# Interface mutations in a minibinder against ribosomal-protein-alanine acetyltransferase

The target is ribosomal-protein-alanine acetyltransferase from Actinomycetes.

Target sequence: MRSANAVTGQDVRQVVTLAVGTLRQVSPDAWHAPAAELDWTRWETAEHVANVLFTYAVRFGLAQPPVSGLMPFRPRADRDDGPQTIISTDPESGPEGLLTILEACGGLLASVQHTADPATVAYHVYGPSNPEGFAAMGIVETLVHTHDVLQGLDVRWSPPRGACERVLRRIFPHVTVDGDAWEVLLWATGRAELPGRPRLTEWRWYGEG

Starting binder sequence: MSFSERIASMTPEEKREELRRLRFQLRQLEFEASFISKTGQGKSEIEEMIEEVREEIRELKKAL

This is the structural model for those sequences.
Amino acid sequence: MRSANAVTGQDVRQVVTLAVGTLRQVSPDAWHAPAAELDWTRWETAEHVANVLFTYAVRFGLAQPPVSGLMPFRPRADRDDGPQTIISTDPESGPEGLLTILEACGGLLASVQHTADPATVAYHVYGPSNPEGFAAMGIVETLVHTHDVLQGLDVRWSPPRGACERVLRRIFPHVTVDGDAWEVLLWATGRAELPGRPRLTEWRWYGEG
Amino acid sequence: MSFSERIASMTPEEKREELRRLRFQLRQLEFEASFISKTGQGKSEIEEMIEEVREEIRELKKAL
């Protein structure tokens, strides 16, 4: 059986399903306003998460993923300050279409985590990582960008603390978890301060594996 | 050993192949940077990587 300490495909599915359910509470009128302090709208931020989950999953569709560079997708941006995407949701489908795509991309990454050889590595800009590492990075993106989307809205976001602890252990080995793991993750990703720990203006994860 | 020294030892065919590799590497870094918001992860580190590759491309184009 897998270690109780490891990040799993079940963690990916649980986190994405919870995020989708929470985001469904966002009023349709709110989706095209800015997310938190980002240069992105709420729609763009959630779509970015879907693209992250998708790009993390598809590299493991190869028996031997390249470790020297990304797959040769052709990214595009709808506007200069927006995120680049390789998949996008038909805007006529509304927020439910966006959330359907987000959930599907989460399911794809979860399936990859379950089926890929755990020793296989694939390219990441900060060094090659294995399926567990990409699952952890995908979970962090899902958790923190759901937080970003919900800033300024009366919608509660309560991430599973076990998943927060596991991703912190796997890709934030430089961070001491000495309190609520979700609050620590928000600090580690530049979104909050903690007592004695000012808000970070620069951060990164360490996913090599 | 500097990039300029490496270029000096290359044939024209080797220089063209290296330029193609650097251009591909640059597009990959630019795509990775597009996943980073203004408050995002490792922005200065990726920007330094991008500028280094751009400098190498400029030097190699001058040598061709």

All structures and binding effects described here are computed predictions rather than measurements.

## Binder helix 2 and the adjoining loop and helix

The first design, Q28->R/E32->P in helix 2, ranks lower than the start, which remains the running best. Originally, both positions rest against target L70, and E32 also meets target V125. The variant cannot be placed reliably, although proline's tendency to disrupt helices offers a plausible explanation.

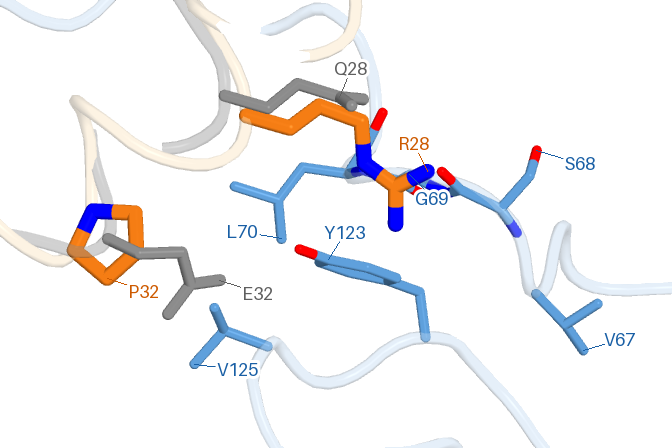
Q28->R/E32->P is overlaid on the earlier pose near target L70, Y123 and V125, with old side chains gray, new ones orange and target residues blue. Dashes in these pictures mark polar contacts in a single prediction; only those that persist from model to model count as bonds in the text.

F35->D/K38->G, also in helix 2, is predicted to be neutral and is not kept. Position 35 still meets target H48 but loses V52, and glycine removes the salt bridge to target D39. Binder I46 gains packing against target V125, which may compensate, or the lost contacts may contribute little.

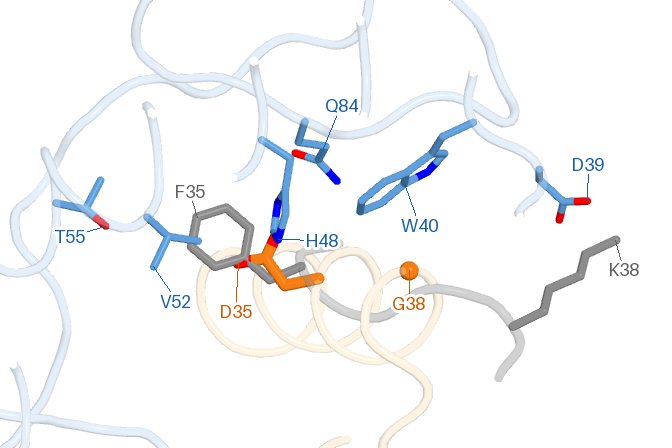
F35->D/K38->G is shown with target D39, H48 and V52.

F31->H/E45->Y, spanning helices 2 and 3, ranks about level with the start and is set aside. Histidine keeps target P75 while exchanging Q84 for L70. Tyrosine replaces a salt bridge to target R204 with packing and leaves target Y126. New contacts elsewhere, including a hydrogen bond from binder T39 to target R191, may offset the losses.

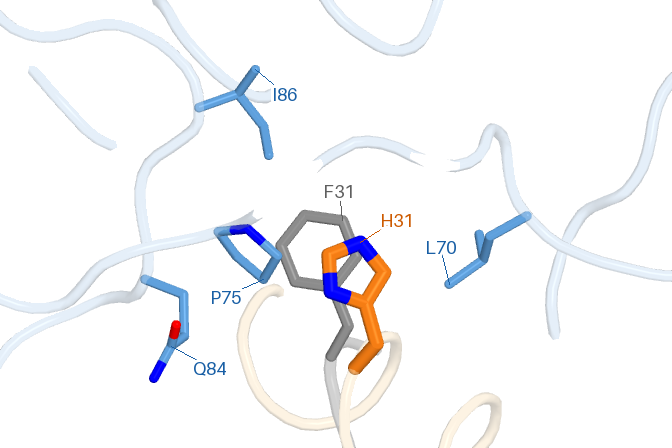
F31->H is shown with target L70, P75 and Q84.

For T39->Q, at the end of helix 2, the predicted effect is neutral, and threonine stays. T39 only grazes target E37 and W203. The variant's placement is uncertain, so contacts cannot explain the result.

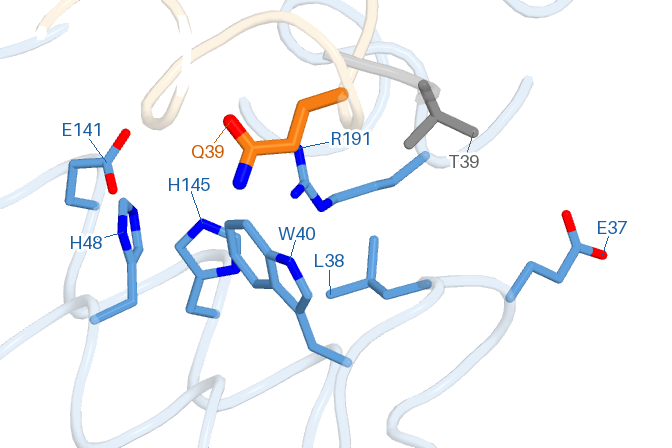
T39->Q is shown with target E37, H145 and R191.

Q41->L/I46->K, in the loop and helix 3, leaves the ranking essentially unchanged and is not adopted. The binder shifts, and position 41 keeps its backbone hydrogen bond to target Y126 but packs against target E202 and R204 instead of Y126, W203, R204 and W205. Position 46, previously marginal, has no stable partner. The shift makes the separate effects hard to read.

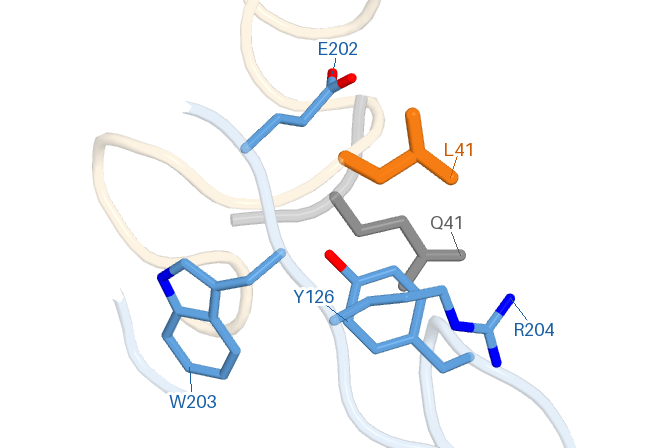
Q41->L is shown near target Y126, E202 and R204, with the old binder overlaid on the new pose.

## Target surfaces around H48, L70, H145 and Y56

F35->W/S37->V, in helix 2, ranks far higher than the start and becomes the running best. Tryptophan preserves phenylalanine's packing against target H48 and V52, adds N51, and hydrogen-bonds to the backbone of target Q84. Binder S34 also gains a hydrogen bond to that glutamine. Position 37 goes from brushing target L38 to having no persistent contact. The larger indole ring, with its NH donor, is therefore the likelier cause, although it is not tested alone.

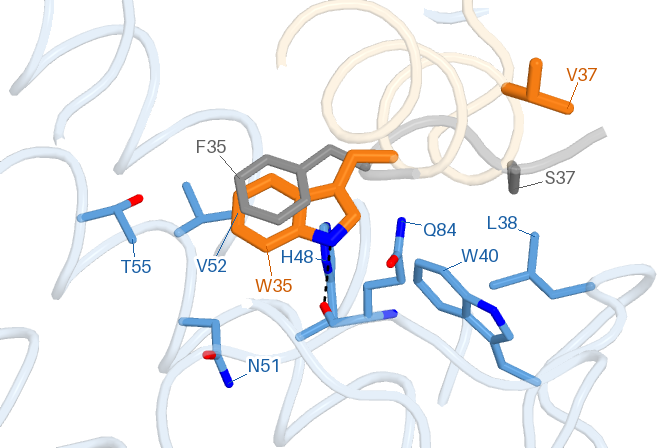
F35->W/S37->V is shown with target H48, N51, V52 and Q84.

Q28->D, earlier in the same helix, is predicted to be beneficial and is carried forward. Aspartate retains the packing against target L70 and adds a hydrogen bond to its backbone. The short carboxylate side chain appears well placed to accept a bond from a main-chain NH.

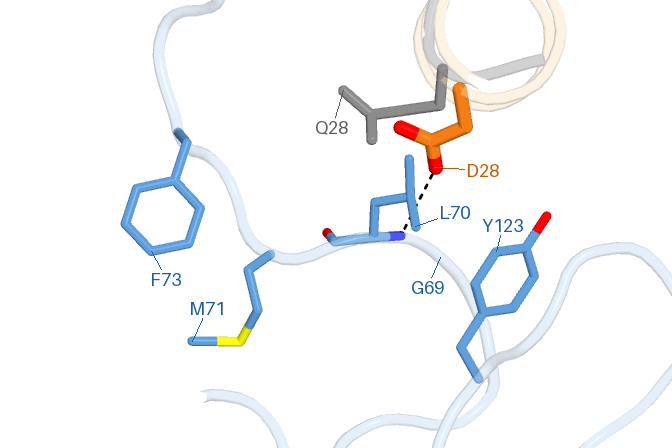
Q28->D is shown with target G69, L70 and M71.

T39->Q, repeated on this new background, is superior by the score and joins the running best. Threonine bonds only through its backbone, to target W203. Glutamine keeps that bond, lies against the same tryptophan, and hydrogen-bonds to target H145 and R191. Its longer reach probably helps, but the earlier neutral result suggests that the benefit depends on how the rest of the helix is seated.

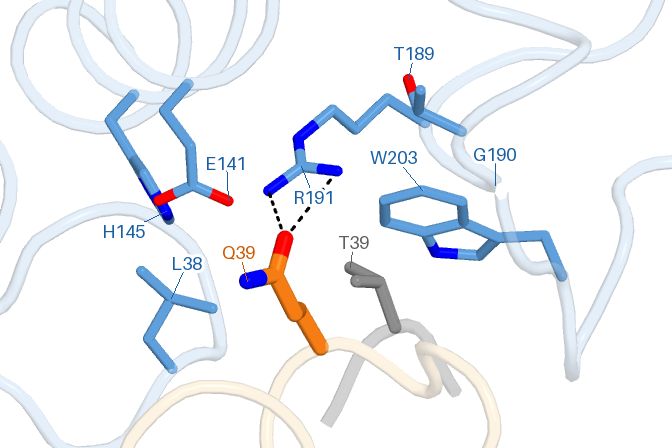
T39->Q is shown with target H145, R191 and W203.

The predicted effect of E32->D/I36->Y, in helix 2, is positive, and both mutations are retained. Position 32 stays against target V125 and gains a hydrogen bond to target Y123. Where isoleucine only skims target Y126, tyrosine packs against target V125 and W205 and hydrogen-bonds to target Y56 and H124. An aromatic ring with a polar tip seems to suit this mixed surface. Binder Q41 also gains hydrogen bonds to target W205, while binder Q39 and E45 lose some packing. Neither mutation can be credited separately.

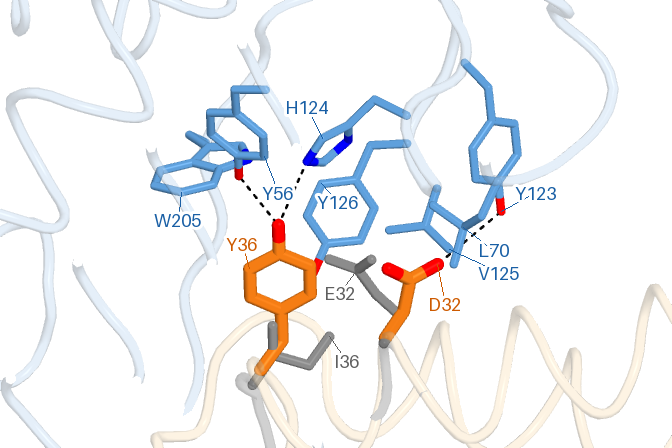
E32->D/I36->Y is shown with target Y56, Y123, H124, V125 and W205.

## The binder loop beside target W203

Y36->S/Q41->F is inferior by the score to the running best and is dropped. Serine makes none of tyrosine's contacts. Phenylalanine preserves the loop's packing, but position 41 loses its hydrogen bonds to target Y126 and W205. Either loss could account for the decline.

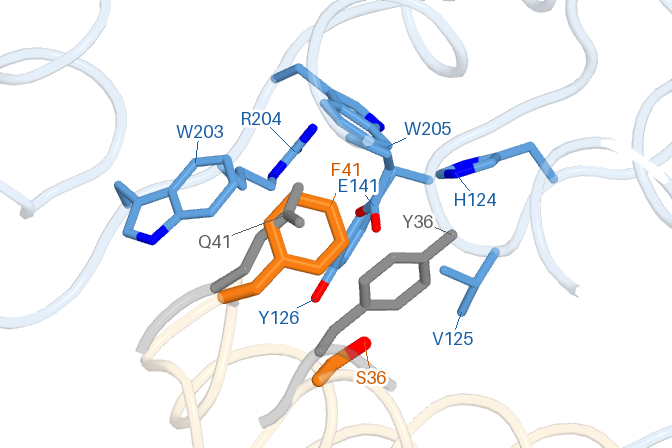
Y36->S/Q41->F is shown with target H124, Y126, W203 and W205.

E30->R/G42->K is predicted to be deleterious and is not kept. Position 30, in helix 2, remains at the fringe of target Q84. In the loop, lysine keeps the main-chain bond to target W203 and adds packing against E202. However, binder G40 loses its own bond to target W203, and binder Q41 trades its packing and backbone bond with target Y126 for a side-chain bond. Glycine's conformational freedom may be needed to align the loop.

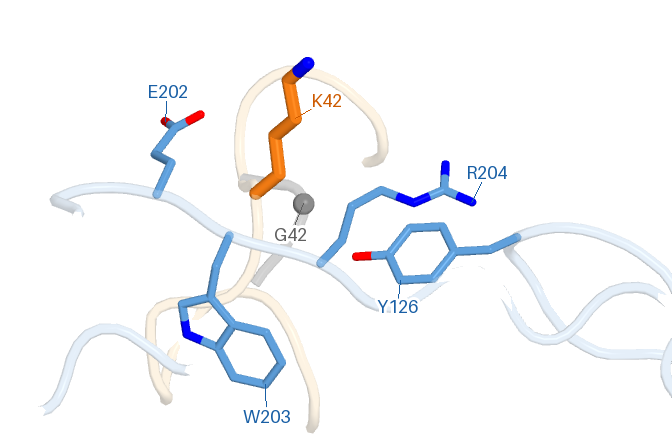
G42->K is shown with target Y126, E202 and W203.

## Edges and center of the helix 2 face

K38->A ranks about the same as the running best, so lysine stays. In this background, K38 forms a salt bridge with target D81 and a hydrogen bond to its backbone. Alanine gives these up and meets target W40, while binder Q39 gains a bond to target E141. The charge pair appears dispensable or readily compensated.

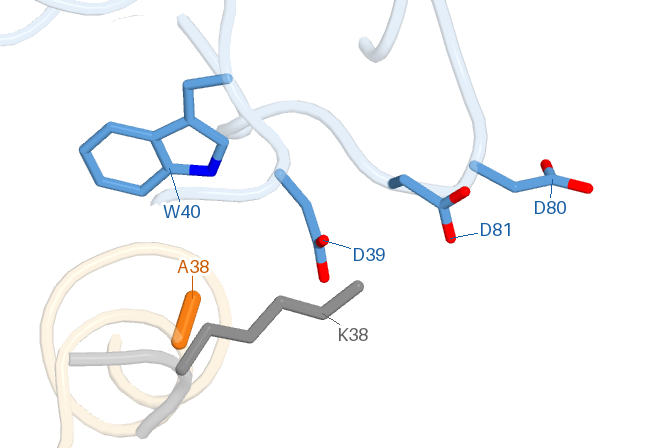
K38->A is shown with target W40, D80 and D81.

L29->Y is predicted to be neutral and is left out. The larger ring turns a glancing contact with target V125 into packing, but binder I46 loses its contact there, and binder D32 loses its bond to target Y123. The gains and losses may cancel.

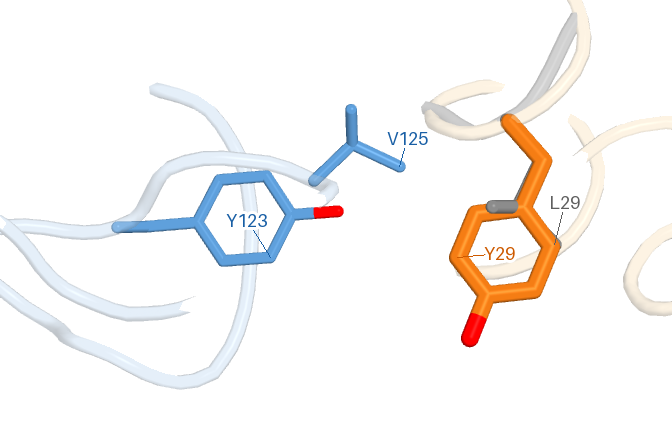
L29->Y is shown with target Y123 and V125.

W35->Y/M49->A ranks far lower and is discarded. Tyrosine keeps target H48 and V52 but loses N51, T55 and the bond to the Q84 backbone, to which binder S34 also stops bonding. M49, in helix 3, only brushes target V125, and alanine has no lasting contact. Loss of the indole is the likelier cause, since tyrosine reproduces only the contacts of the original phenylalanine.

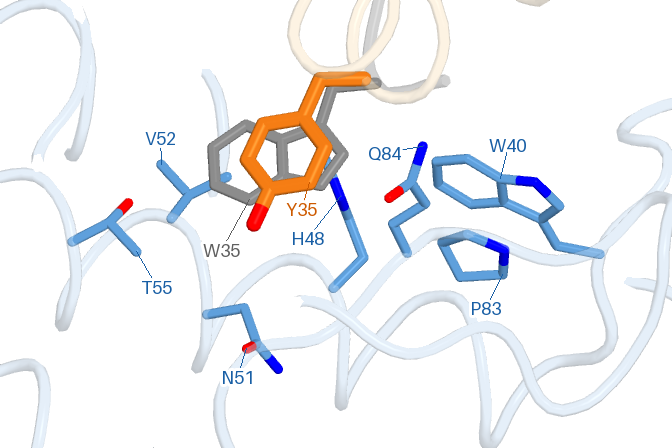
W35->Y is shown with target H48, N51, V52, T55 and Q84.

For D32->F/Q41->W, the predicted effect is strongly negative, and the running best stands. Phenylalanine packs against target L70, Y123 and V125 but cannot make aspartate's bond to Y123. Tryptophan stays against target W203, R204 and W205, yet lacks glutamine's bonds to Y126 and W205. Binder W35 and Y36 also lose some packing, suggesting that the added bulk unsettles neighboring contacts.

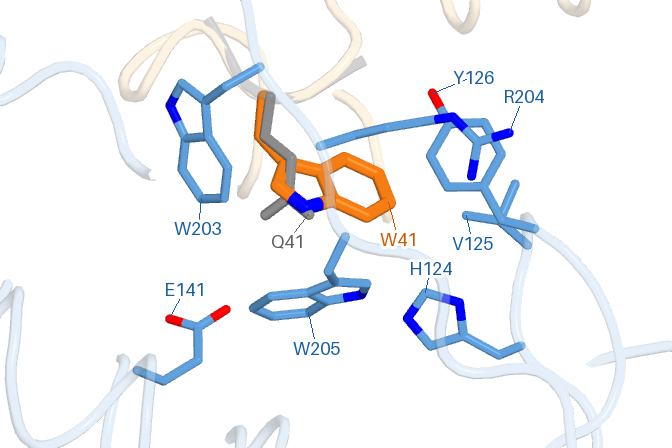
Q41->W is shown with target Y126, W203, R204 and W205.

## The whole interface

The overall best design carries Q28->D/E32->D/F35->W/I36->Y/S37->V/T39->Q. It ranks far higher than the start, and its interface is predicted with confidence.

Final binder sequence: MSFSERIASMTPEEKREELRRLRFQLRDLEFDASWYVKQGQGKSEIEEMIEEVREEIRELKKAL

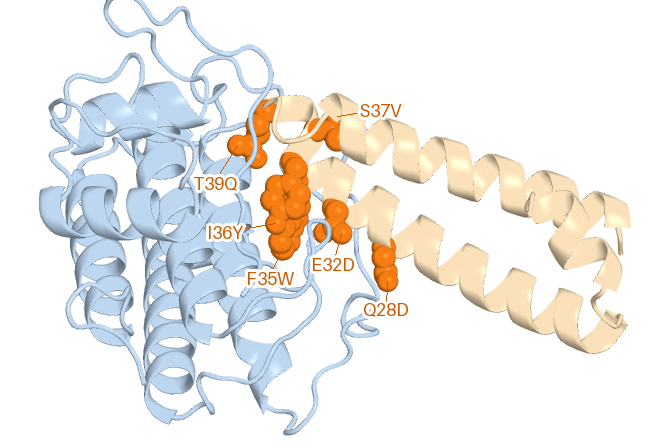
The final complex is shown with the target pale blue, the binder pale orange and side chains that differ from the start as orange spheres.

The predictions favor a helix whose side chains combine packing with hydrogen bonding. At its center are tryptophan at binder position 35, reaching target H48, V52 and Q84, and tyrosine at 36, reaching target Y56, H124 and W205. Both entered alongside other mutations, so their roles are inferred. Single mutations support a short acceptor at 28 for the target L70 backbone and, in the later background, a long amide at 39 for target H145 and R191. Binder F31 and D32 complete this face, while position 38 tolerates small residues.

In the binder loop, the favored arrangement is Q41, bonded to target Y126 and W205, between glycines that pair with the backbone of target W203. Judging from paired mutations, the predictions disfavor proline or phenylalanine at 32, smaller replacements for W35 or Y36, aromatic residues at 41 and lysine at 42.